Researcher: The surface in question belongs to a DUF4406 domain-containing protein from Burkholderiaceae: strand and helix ends, plus the loops joining them, covered by an antibody Fv.
Target sequence: MRICLVGPLPDIAKVDASLFDGEAARLREFGFTVINPAEIDPDGTKSWRDRMRAHIEQIVTCDAVALLPGWERCRAAPLMHHIAATLNLWIFTVDELVDMQRKTAACS
Starting Fv, VH then VL: VH: EVKLLESGPGLVQPSQTLSLTCTVSGFSLTDYAVSWVRQPPGKGLEWIAAITHDGHKFYNSALKSRLSINRDTSKSQVFLKMNSLQTEDTAIYFCTRLDRRNGFDYWGPGTMVTVSS VL: DIQMTQSPPSLSASLGDKVTITCQASQDVYNTLAWYQQKPGKAPRQLIRYTSTLALGTPSRFSGSGSGRDFSFSISNVASEDIASYYCLQHNLPTTFGAGTKLEIK

This is the structural model for those sequences.
Amino acid sequence: MRICLVGPLPDIAKVDASLFDGEAARLREFGFTVINPAEIDPDGTKSWRDRMRAHIEQIVTCDAVALLPGWERCRAAPLMHHIAATLNLWIFTVDELVDMQRKTAACS
Amino acid sequence: EVKLLESGPGLVQPSQTLSLTCTVSGFSLTDYAVSWVRQPPGKGLEWIAAITHDGHKFYNSALKSRLSINRDTSKSQVFLKMNSLQTEDTAIYFCTRLDRRNGFDYWGPGTMVTVSS
Amino acid sequence: DIQMTQSPPSLSASLGDKVTITCQASQDVYNTLAWYQQKPGKAPRQLIRYTSTLALGTPSRFSGSGSGRDFSFSISNVASEDIASYYCLQHNLPTTFGAGTKLEIK
Repeated sequence: MRICLVGPLPDIAKVDASLFDGEAARLREFGFTVINPAEIDPDGTKSWRDRMRAHIEQIVTCDAVALLPGWERCRAAPLMHHIAATLNLWIFTVDELVDMQRKTAACS
Repeated sequence: EVKLLESGPGLVQPSQTLSLTCTVSGFSLTDYAVSWVRQPPGKGLEWIAAITHDGHKFYNSALKSRLSINRDTSKSQVFLKMNSLQTEDTAIYFCTRLDRRNGFDYWGPGTMVTVSS
Repeated sequence: DIQMTQSPPSLSASLGDKVTITCQASQDVYNTLAWYQQKPGKAPRQLIRYTSTLALGTPSRFSGSGSGRDFSFSISNVASEDIASYYCLQHNLPTTFGAGTKLEIK
């Protein structure tokens, strides 16, 4: 399952990129292919238009999105969420997805 | 023609492990998710678990400590195990196809599981 | 998990009546809501998907509407073959059913 993280990555630099990286690593541990928005333009050299194009190009290849807390409060994430809903992608919160995977691993 | 067919033990004792098999035809398990849904006698429908087209597993949060879903794509089979059975687990167990766009579009006829001493 | 609150739990109608069943989700489900009919001893049958789209073979007297968290299902011109239980389903993962509504004809 290809999962795109959707969260508060505003135009201001590096607000909580470590949260994105941490959640991406955790989901990858369960065998998901994770598209991490913090990895799309790590140097911050793209224009807003080019960042949005890159995000849209990635999300259209995905099976699902995983929502981080605060995703509603930035300009890009509500649009990405709307694209996901329109494409009928699976929509999770990251906490829900991690919780659903974690208990089954404990007994094997 | 899309078909799903459940098979299981019928009668089991408390504390035992339930093992159910869903055999599918008319579609590939690599293209669709398959889900288990149960219905206690006289009660509503309860989703239990799903396995996606690429093998990821999802469980009802209230039951997940007792559940295991697996598949064999070459045999077109999906398996459900439920540990530590109790009388409250008495239900009809349905296998159904889950599509992201359409929901549960095809259902098996169900198999009755009775948990009793 | 998303909670689905379905109302009423039971409903008694006369032939030809219009009846309405509601479901409320604990959060936005983005129209990923379906309605199912179940007759005794049978597997459920999908009547409506995507809030309002009739499934193949669903008579036009069945309808669905709603948005966000609030959804309705209606049967116009209730017939004797409509005696069944009806369930809403939000079908994102994890999926969630409403508690069901039993329709009786008096």
What does the Fv touch there?

Modeller: Numbering is sequential along each chain. VH covers the target's M1, F32 and the stretch from F92 to Q101, mostly with CDR-H2. VH R100, in CDR-H3, pairs with the target's D63. VL reaches H81 and N88 and lays CDR-L3 along W90, I91, F92 and M100. All of this is computed: both the structures and the interface rankings are predictions, not measurements. Each mutant is built on the template, the best design so far, and replaces it only by coming out ahead.

Researcher: Take two VH changes together: H56G in CDR-H2 and R100M in CDR-H3.

Modeller: The mutant comes out far behind in the prediction, so the template stays. H56 packs against the target's F32, and R100 makes a salt bridge with D63 and bonds to its backbone. Glycine has no side chain to pack and methionine no charge to pair, which probably hurts, but the mutant's own pose is too uncertain to read, and the two changes can't be separated.

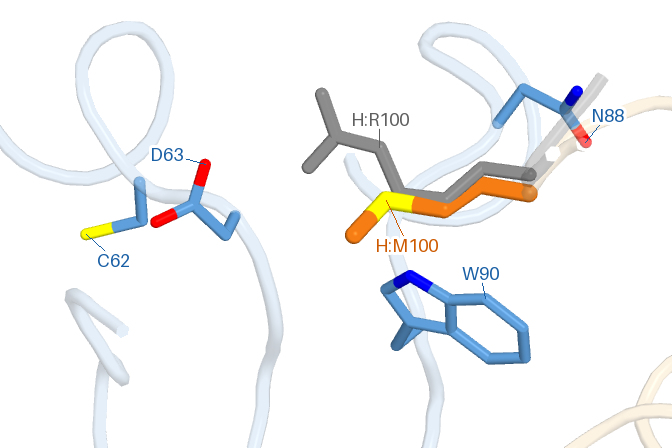
VH R100M near the target's D63, N88 and W90, with the old side chain gray, the new one orange and the target blue. These views use one predicted model apiece and draw its polar contacts as dashes; the discussion ignores those that don't recur across predictions.

Researcher: What if H56 becomes aromatic instead, as H56F, alongside K57T next door in VH?

Modeller: Predicted affinity increases, and this mutant becomes the template. F56 packs on the target's M1, G31 and F32, where H56 reached only F32. T57 keeps the hydrogen bond to Q101, which comes from the binder's backbone and so survives the swap. VH K64 loses its salt bridge with D99. The larger greasy contact of F56 may outweigh that, though the changes came as a pair.

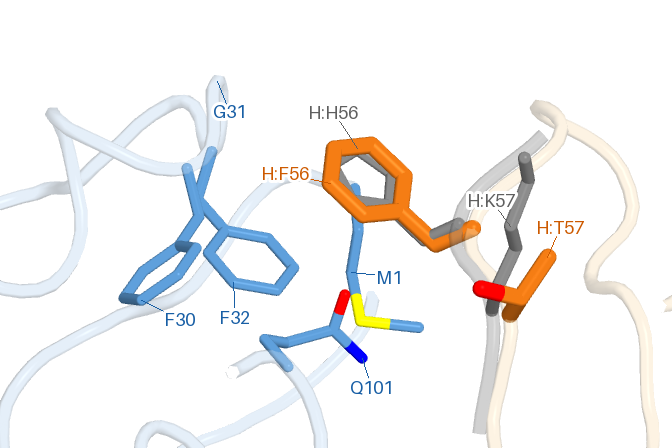
VH H56F and K57T beside the target's M1, G31, F32 and Q101.

Researcher: Does position 56 need the ring? Try VH F56L, with VL P94F in CDR-L3.

Modeller: This one falls behind in the prediction, and the template is unchanged. L56 still packs on M1 and F32 but leaves G31, and VH T52 and D54 lose their packing on M1. On the VL side, F94 actually adds F92 and E96 to the M100 contact. Leucine's smaller, non-aromatic side chain may fill the M1 end less well, but the pairing leaves that unproven.

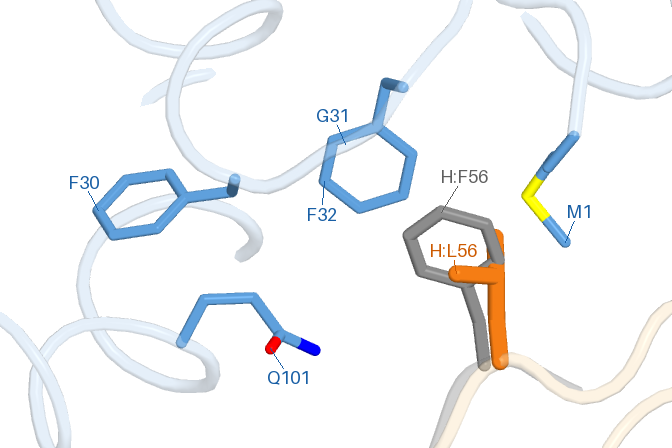
VH F56L beside the target's M1, G31 and F32.

Researcher: Next, VH R100N with VL L93K.

Modeller: The prediction puts them level, so the template stays. In the template, R100 now packs on the target's N88 and W90; N100 has only weak contact with them. K93 gives up W90, packs on I91 and F92, and gains a salt bridge with E96. VH T52 and F58 pick up W90, while VL N92 loses its bond to the backbone of I91. The new charge pair plausibly offsets some of the losses.

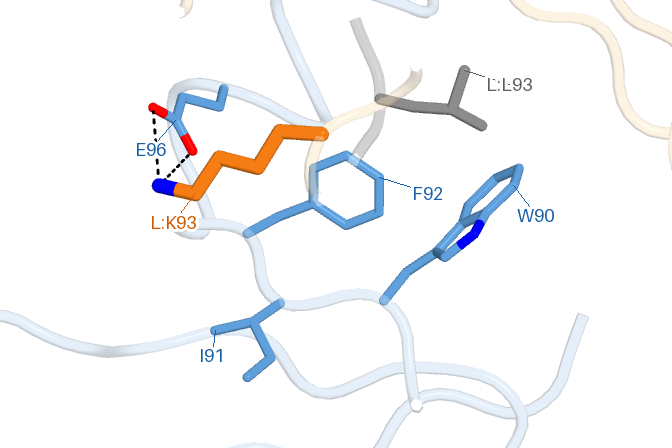
VL L93K near the target's W90, I91, F92 and E96.

Researcher: And a triple: VH F56L, VH R101L and VL L93F?

Modeller: A large predicted loss, and nothing is carried forward. In the template, F56 covers M1, G31 and F32, R101 hydrogen-bonds to N88, and L93 packs on W90 and F92. Leucine at 101 has no polar group in its side chain to offer N88, a likely cost. No reliable pose shows what replaces these contacts, and blame can't be divided three ways.

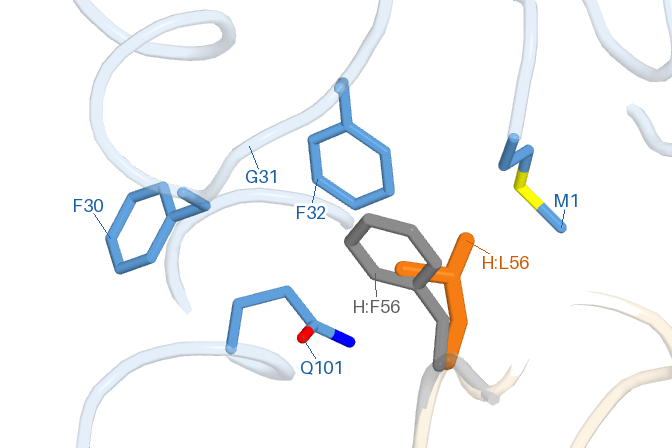
VH F56L laid onto the earlier design's pose, near the target's M1, G31 and F32.

Researcher: Two neighbours in CDR-H3, then: VH R100I and R101N.

Modeller: No real change in the prediction; the template holds. I100 packs on the target's L89 and W90. N101 loses the hydrogen bond to N88 and only grazes L87 and N88. VL H91 gains a backbone bond to W90, while VH T52 comes off M1. Isoleucine's greasy side chain suits W90, which may help balance the lost polar contact.

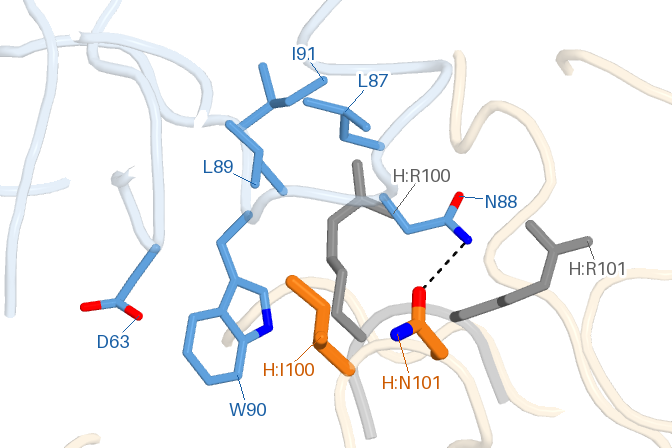
VH R100I and R101N around the target's L87, N88, L89 and W90.

Researcher: Over to CDR-L3, with VL N92K and P94G.

Modeller: Predicted affinity decreases, and the template stays. N92 bonds to the backbone of the target's I91 and packs on it; P94 packs on M100. Glycine removes the side chain that meets M100, which may contribute. The mutant's pose is unclear, so the effect of K92 can't be read.

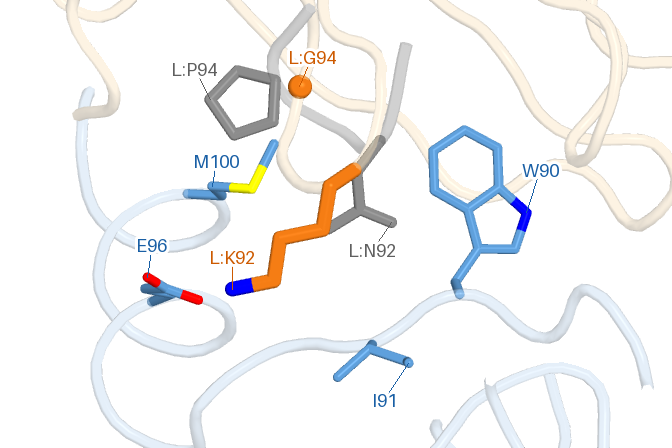
VL N92K and P94G near the target's I91, E96 and M100.

Researcher: VH D54 sits near the target's D63, a like charge. How about VH D54Q with VL H91Y and N92L?

Modeller: Far behind in the prediction, so it is dropped. D54's side chain bonds to the backbone of M1 and packs there, N92 holds I91, and H91 makes only slight contact with W90. Glutamine would ease the like charge, yet the mutant loses heavily. With three changes and no dependable pose, the contacts don't say why.

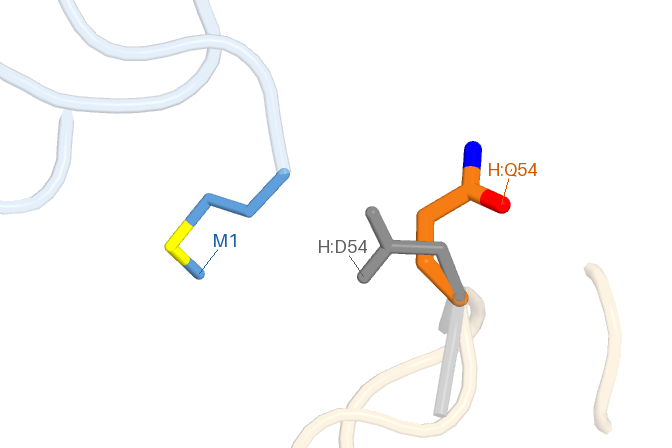
VH D54Q laid onto the earlier design's pose, near the target's M1.

Researcher: Would a smaller residue at 54 do? VH D54G, together with VH R100M.

Modeller: It comes out behind in the prediction, and the template remains. D54's bond and packing at M1 are at stake, as is R100's packing on N88 and W90. Glycine has no side chain to cover M1, a plausible cost. The mutant's contacts are not clear enough to weigh the two changes.

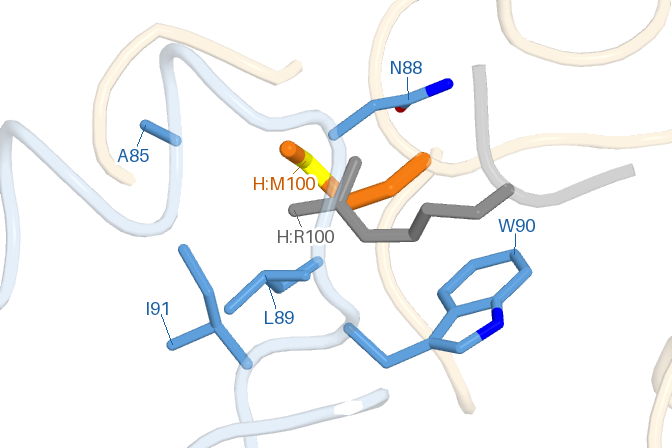
VH R100M near the target's N88, W90 and I91.

Researcher: Now VH R101P with VL P94Q.

Modeller: A predicted loss; the template stands. P101 still packs on the target's N88 but no longer hydrogen-bonds to it, in keeping with proline's nonpolar side chain. Q94 keeps its contact with M100, and VL L93 trades W90 for I91. The missing bond is a reasonable suspect, not a proven one.

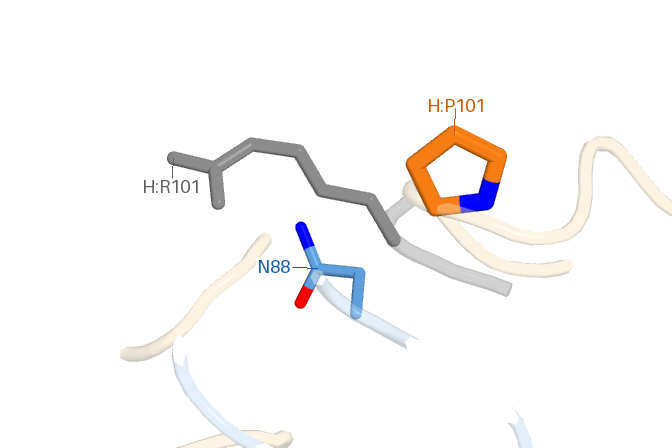
VH R101P beside the target's N88.

Researcher: What about a negative charge in CDR-L3: VL L93E, with VL N92G?

Modeller: Predicted affinity drops sharply, and the template is kept. L93 packs on W90 and F92, and N92 bonds to the backbone of I91. Glutamate would bring a negative charge towards the target's E96, the residue K93 paired with, so repulsion is a fair inference. The pose is too unsure to confirm it, and N92G may share the blame.

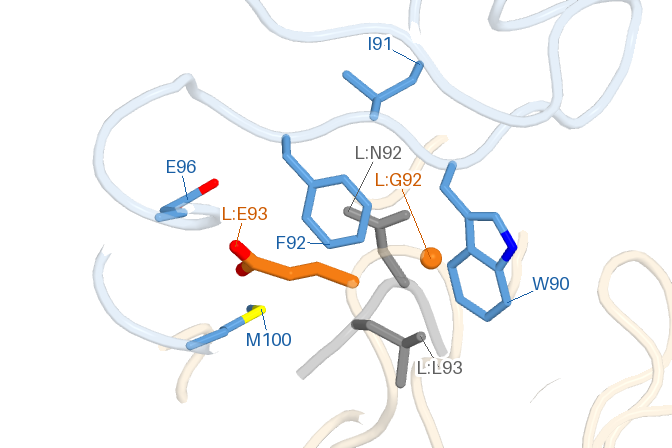
VL L93E and N92G near the target's W90, I91, F92 and E96.

Researcher: VH H53N and R101L?

Modeller: Behind in the prediction, with no new template. L101 packs on N88 and bonds to it through its own backbone, replacing arginine's hydrogen bond. H53 only brushed D63, and N53 has no steady contact. VH R100 gains I91 and VL Q27 gains a bond to E96, so the listed contacts don't account for the loss.

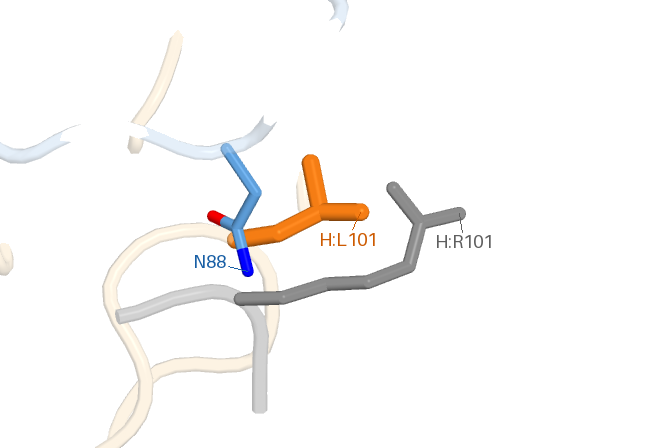
VH R101L beside the target's N88.

Researcher: Back to position 56, this time VH F56V, with VL Y30N in CDR-L1.

Modeller: Level in the prediction, so the template isn't replaced. V56 keeps M1 and F32 but loses G31, and N30 only skims H81 and I91, which Y30 packed on. In exchange, VH H53 packs on and hydrogen-bonds to D63, and VH R100 bonds to the backbone of A85. Those polar gains may make up for the thinner packing.

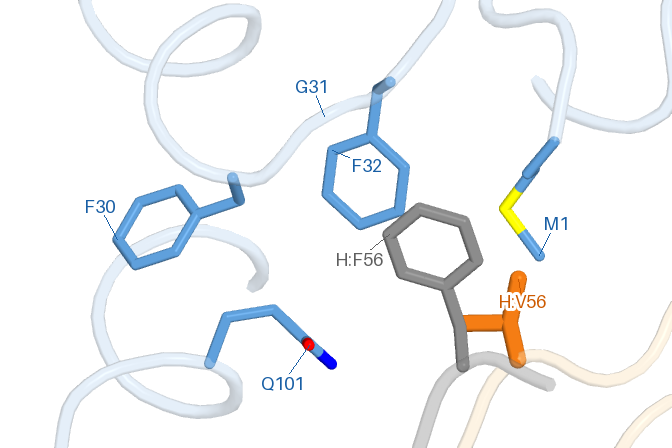
VH F56V beside the target's M1, G31 and F32.

Researcher: VH T52S and D54Q, side by side in CDR-H2?

Modeller: A large predicted loss, and the template stays put. T52 and D54 both pack on the target's M1, and D54 also bonds to its backbone. Serine is slightly smaller than threonine, so it may cover M1 less well. No trustworthy pose shows how Q54 sits, and the size of the drop is unexplained.

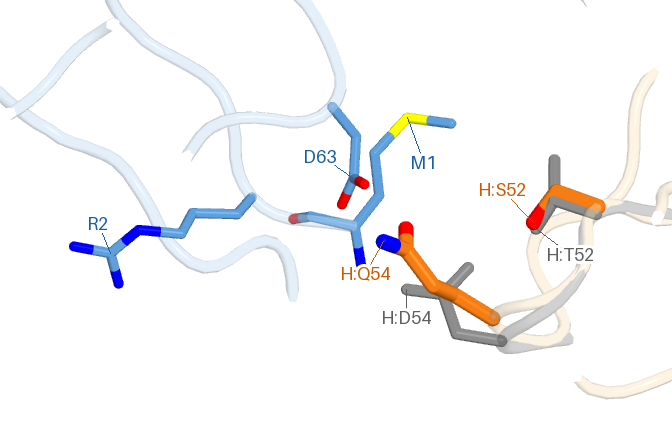
VH T52S and D54Q laid onto the earlier design's pose, near the target's M1 and D63.

Researcher: In CDR-L3 again, VL N92V and P94Y.

Modeller: Well behind in the prediction; the template is retained. Valine has no polar side chain to bond to the backbone of I91, as N92 does, which probably costs something. Y94 is much bulkier than the proline packing on M100, but its placement is uncertain, so its share is unknown.

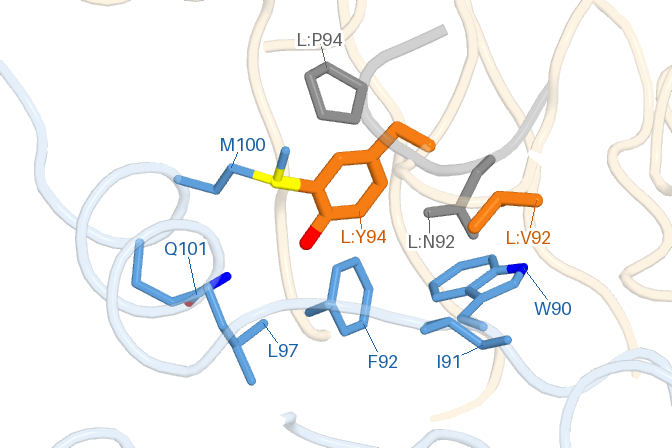
VL N92V and P94Y near the target's I91, F92 and M100.

Researcher: VH L98M with VL L93T?

Modeller: Another heavy predicted loss, with the template unchanged. Both leucines pack on W90, and L93 also reaches F92. Threonine is smaller and more polar than leucine, so it may serve this greasy patch poorly. The pose is unreliable, and this mutant can't say whether M98 is harmful.

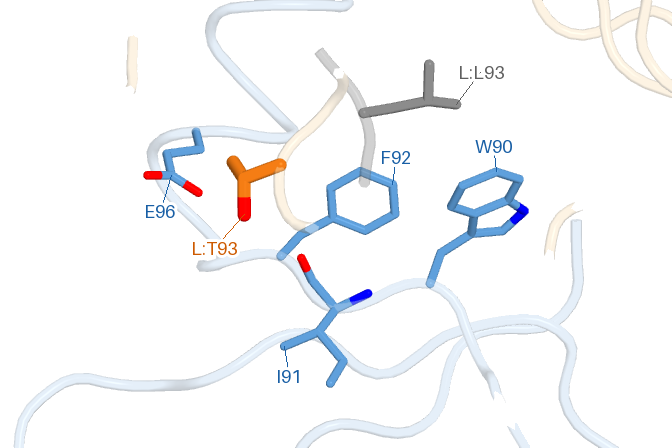
VL L93T laid onto the earlier design's pose, near the target's W90, I91 and F92.

Researcher: Then keep L93 and combine VH T52S, H53R and L98M.

Modeller: A large predicted gain, and this is the new template. M98 still packs on W90, its flexible greasy side chain apparently suiting the ring. S52 has only light contact with M1, and R53 has no steady one. The whole pose shifts: VH W47 now packs on M100, and VH Y59 packs on R102 and forms a backbone-to-backbone bond with M100. VL Y30 leaves I91. The shift may matter more than any single side chain, and the three changes aren't separated.

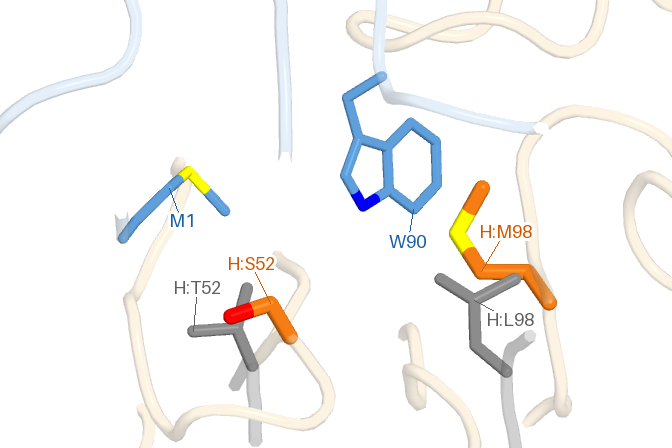
VH T52S and L98M near the target's M1 and W90.

Researcher: On that template, VH D54V with VL Y30F?

Modeller: It comes out ahead in the prediction and becomes the template. V54 gives up the bond to M1's backbone but packs on M1 and D63, and the like charge facing D63 is gone. Losing charge can't be the whole story, since D54Q did that too within failing combinations; valine's greasy contact may be what differs. F30 packs on W71 and H81 just as Y30 did. Small contacts from VH F56 to G31 and VH R100 to A85 disappear.

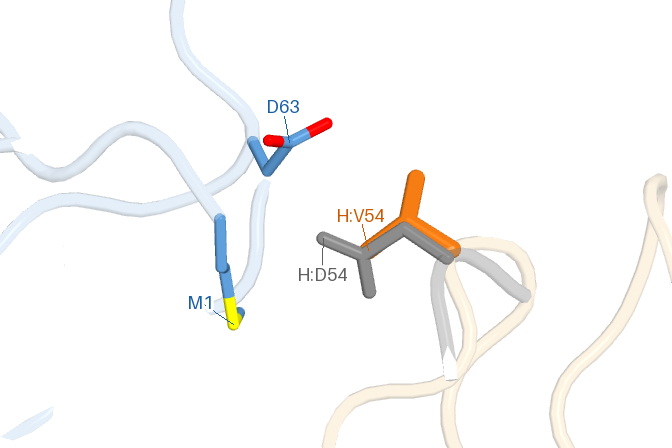
VH D54V beside the target's M1 and D63.

Researcher: So which design stands at the end?

Modeller: This one, predicted to be far ahead of the start. It carries VH T52S, H53R, D54V, H56F, K57T and L98M, plus VL Y30F.
Final Fv, VH then VL: VH: EVKLLESGPGLVQPSQTLSLTCTVSGFSLTDYAVSWVRQPPGKGLEWIAAISRVGFTFYNSALKSRLSINRDTSKSQVFLKMNSLQTEDTAIYFCTRMDRRNGFDYWGPGTMVTVSS VL: DIQMTQSPPSLSASLGDKVTITCQASQDVFNTLAWYQQKPGKAPRQLIRYTSTLALGTPSRFSGSGSGRDFSFSISNVASEDIASYYCLQHNLPTTFGAGTKLEIK

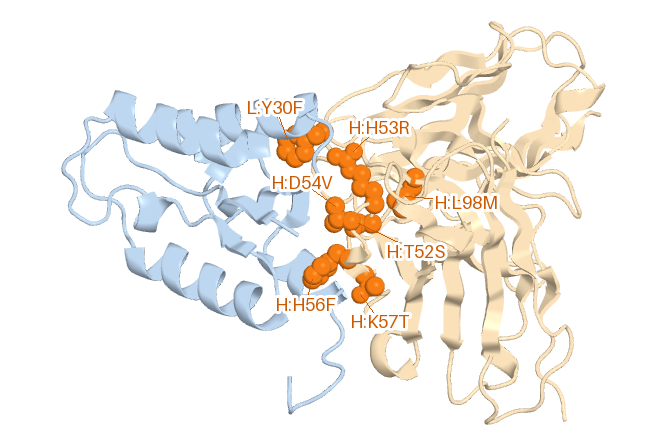
The whole final complex, with the target pale blue, the binder pale orange and the changed side chains as orange spheres.

Researcher: What does this target want from a binder?

Modeller: The predictions favor greasy side chains at the M1 end: F at VH 56, ahead of H, with V level and L only in losing combinations; V at VH 54, where Q and G appear only in losses. VH F58 spans M1, F92, L97 and M100 throughout. Over W90, M at VH 98 and L at VL 93 fit well. K at VL 93 is tolerable, while F, E and T there all sit in losing mutants. VL P94 meets E96 and M100, and every replacement tried falls in a loss, though never alone. The same holds for VL N92, even though it has no listed contact in the final pose. An aromatic at VL 30 serves W71 and H81.

Polar contacts frame this core. VH T57, Y59 and L67 bond through their backbones to Q101, M100 and R102, and VH K64 bonds to the backbone of D99 and Q101. VH D99 and R101 hold N88. At VH 101, L and P occur only in losses and N in a tie; VH 100 is more forgiving, with N and I level. What to avoid, as far as the predictions go, is glycine where a side chain covers M1 or M100, and negative charge near D63 or E96. Most of these changes came in combination, so each lesson about a single residue remains an inference.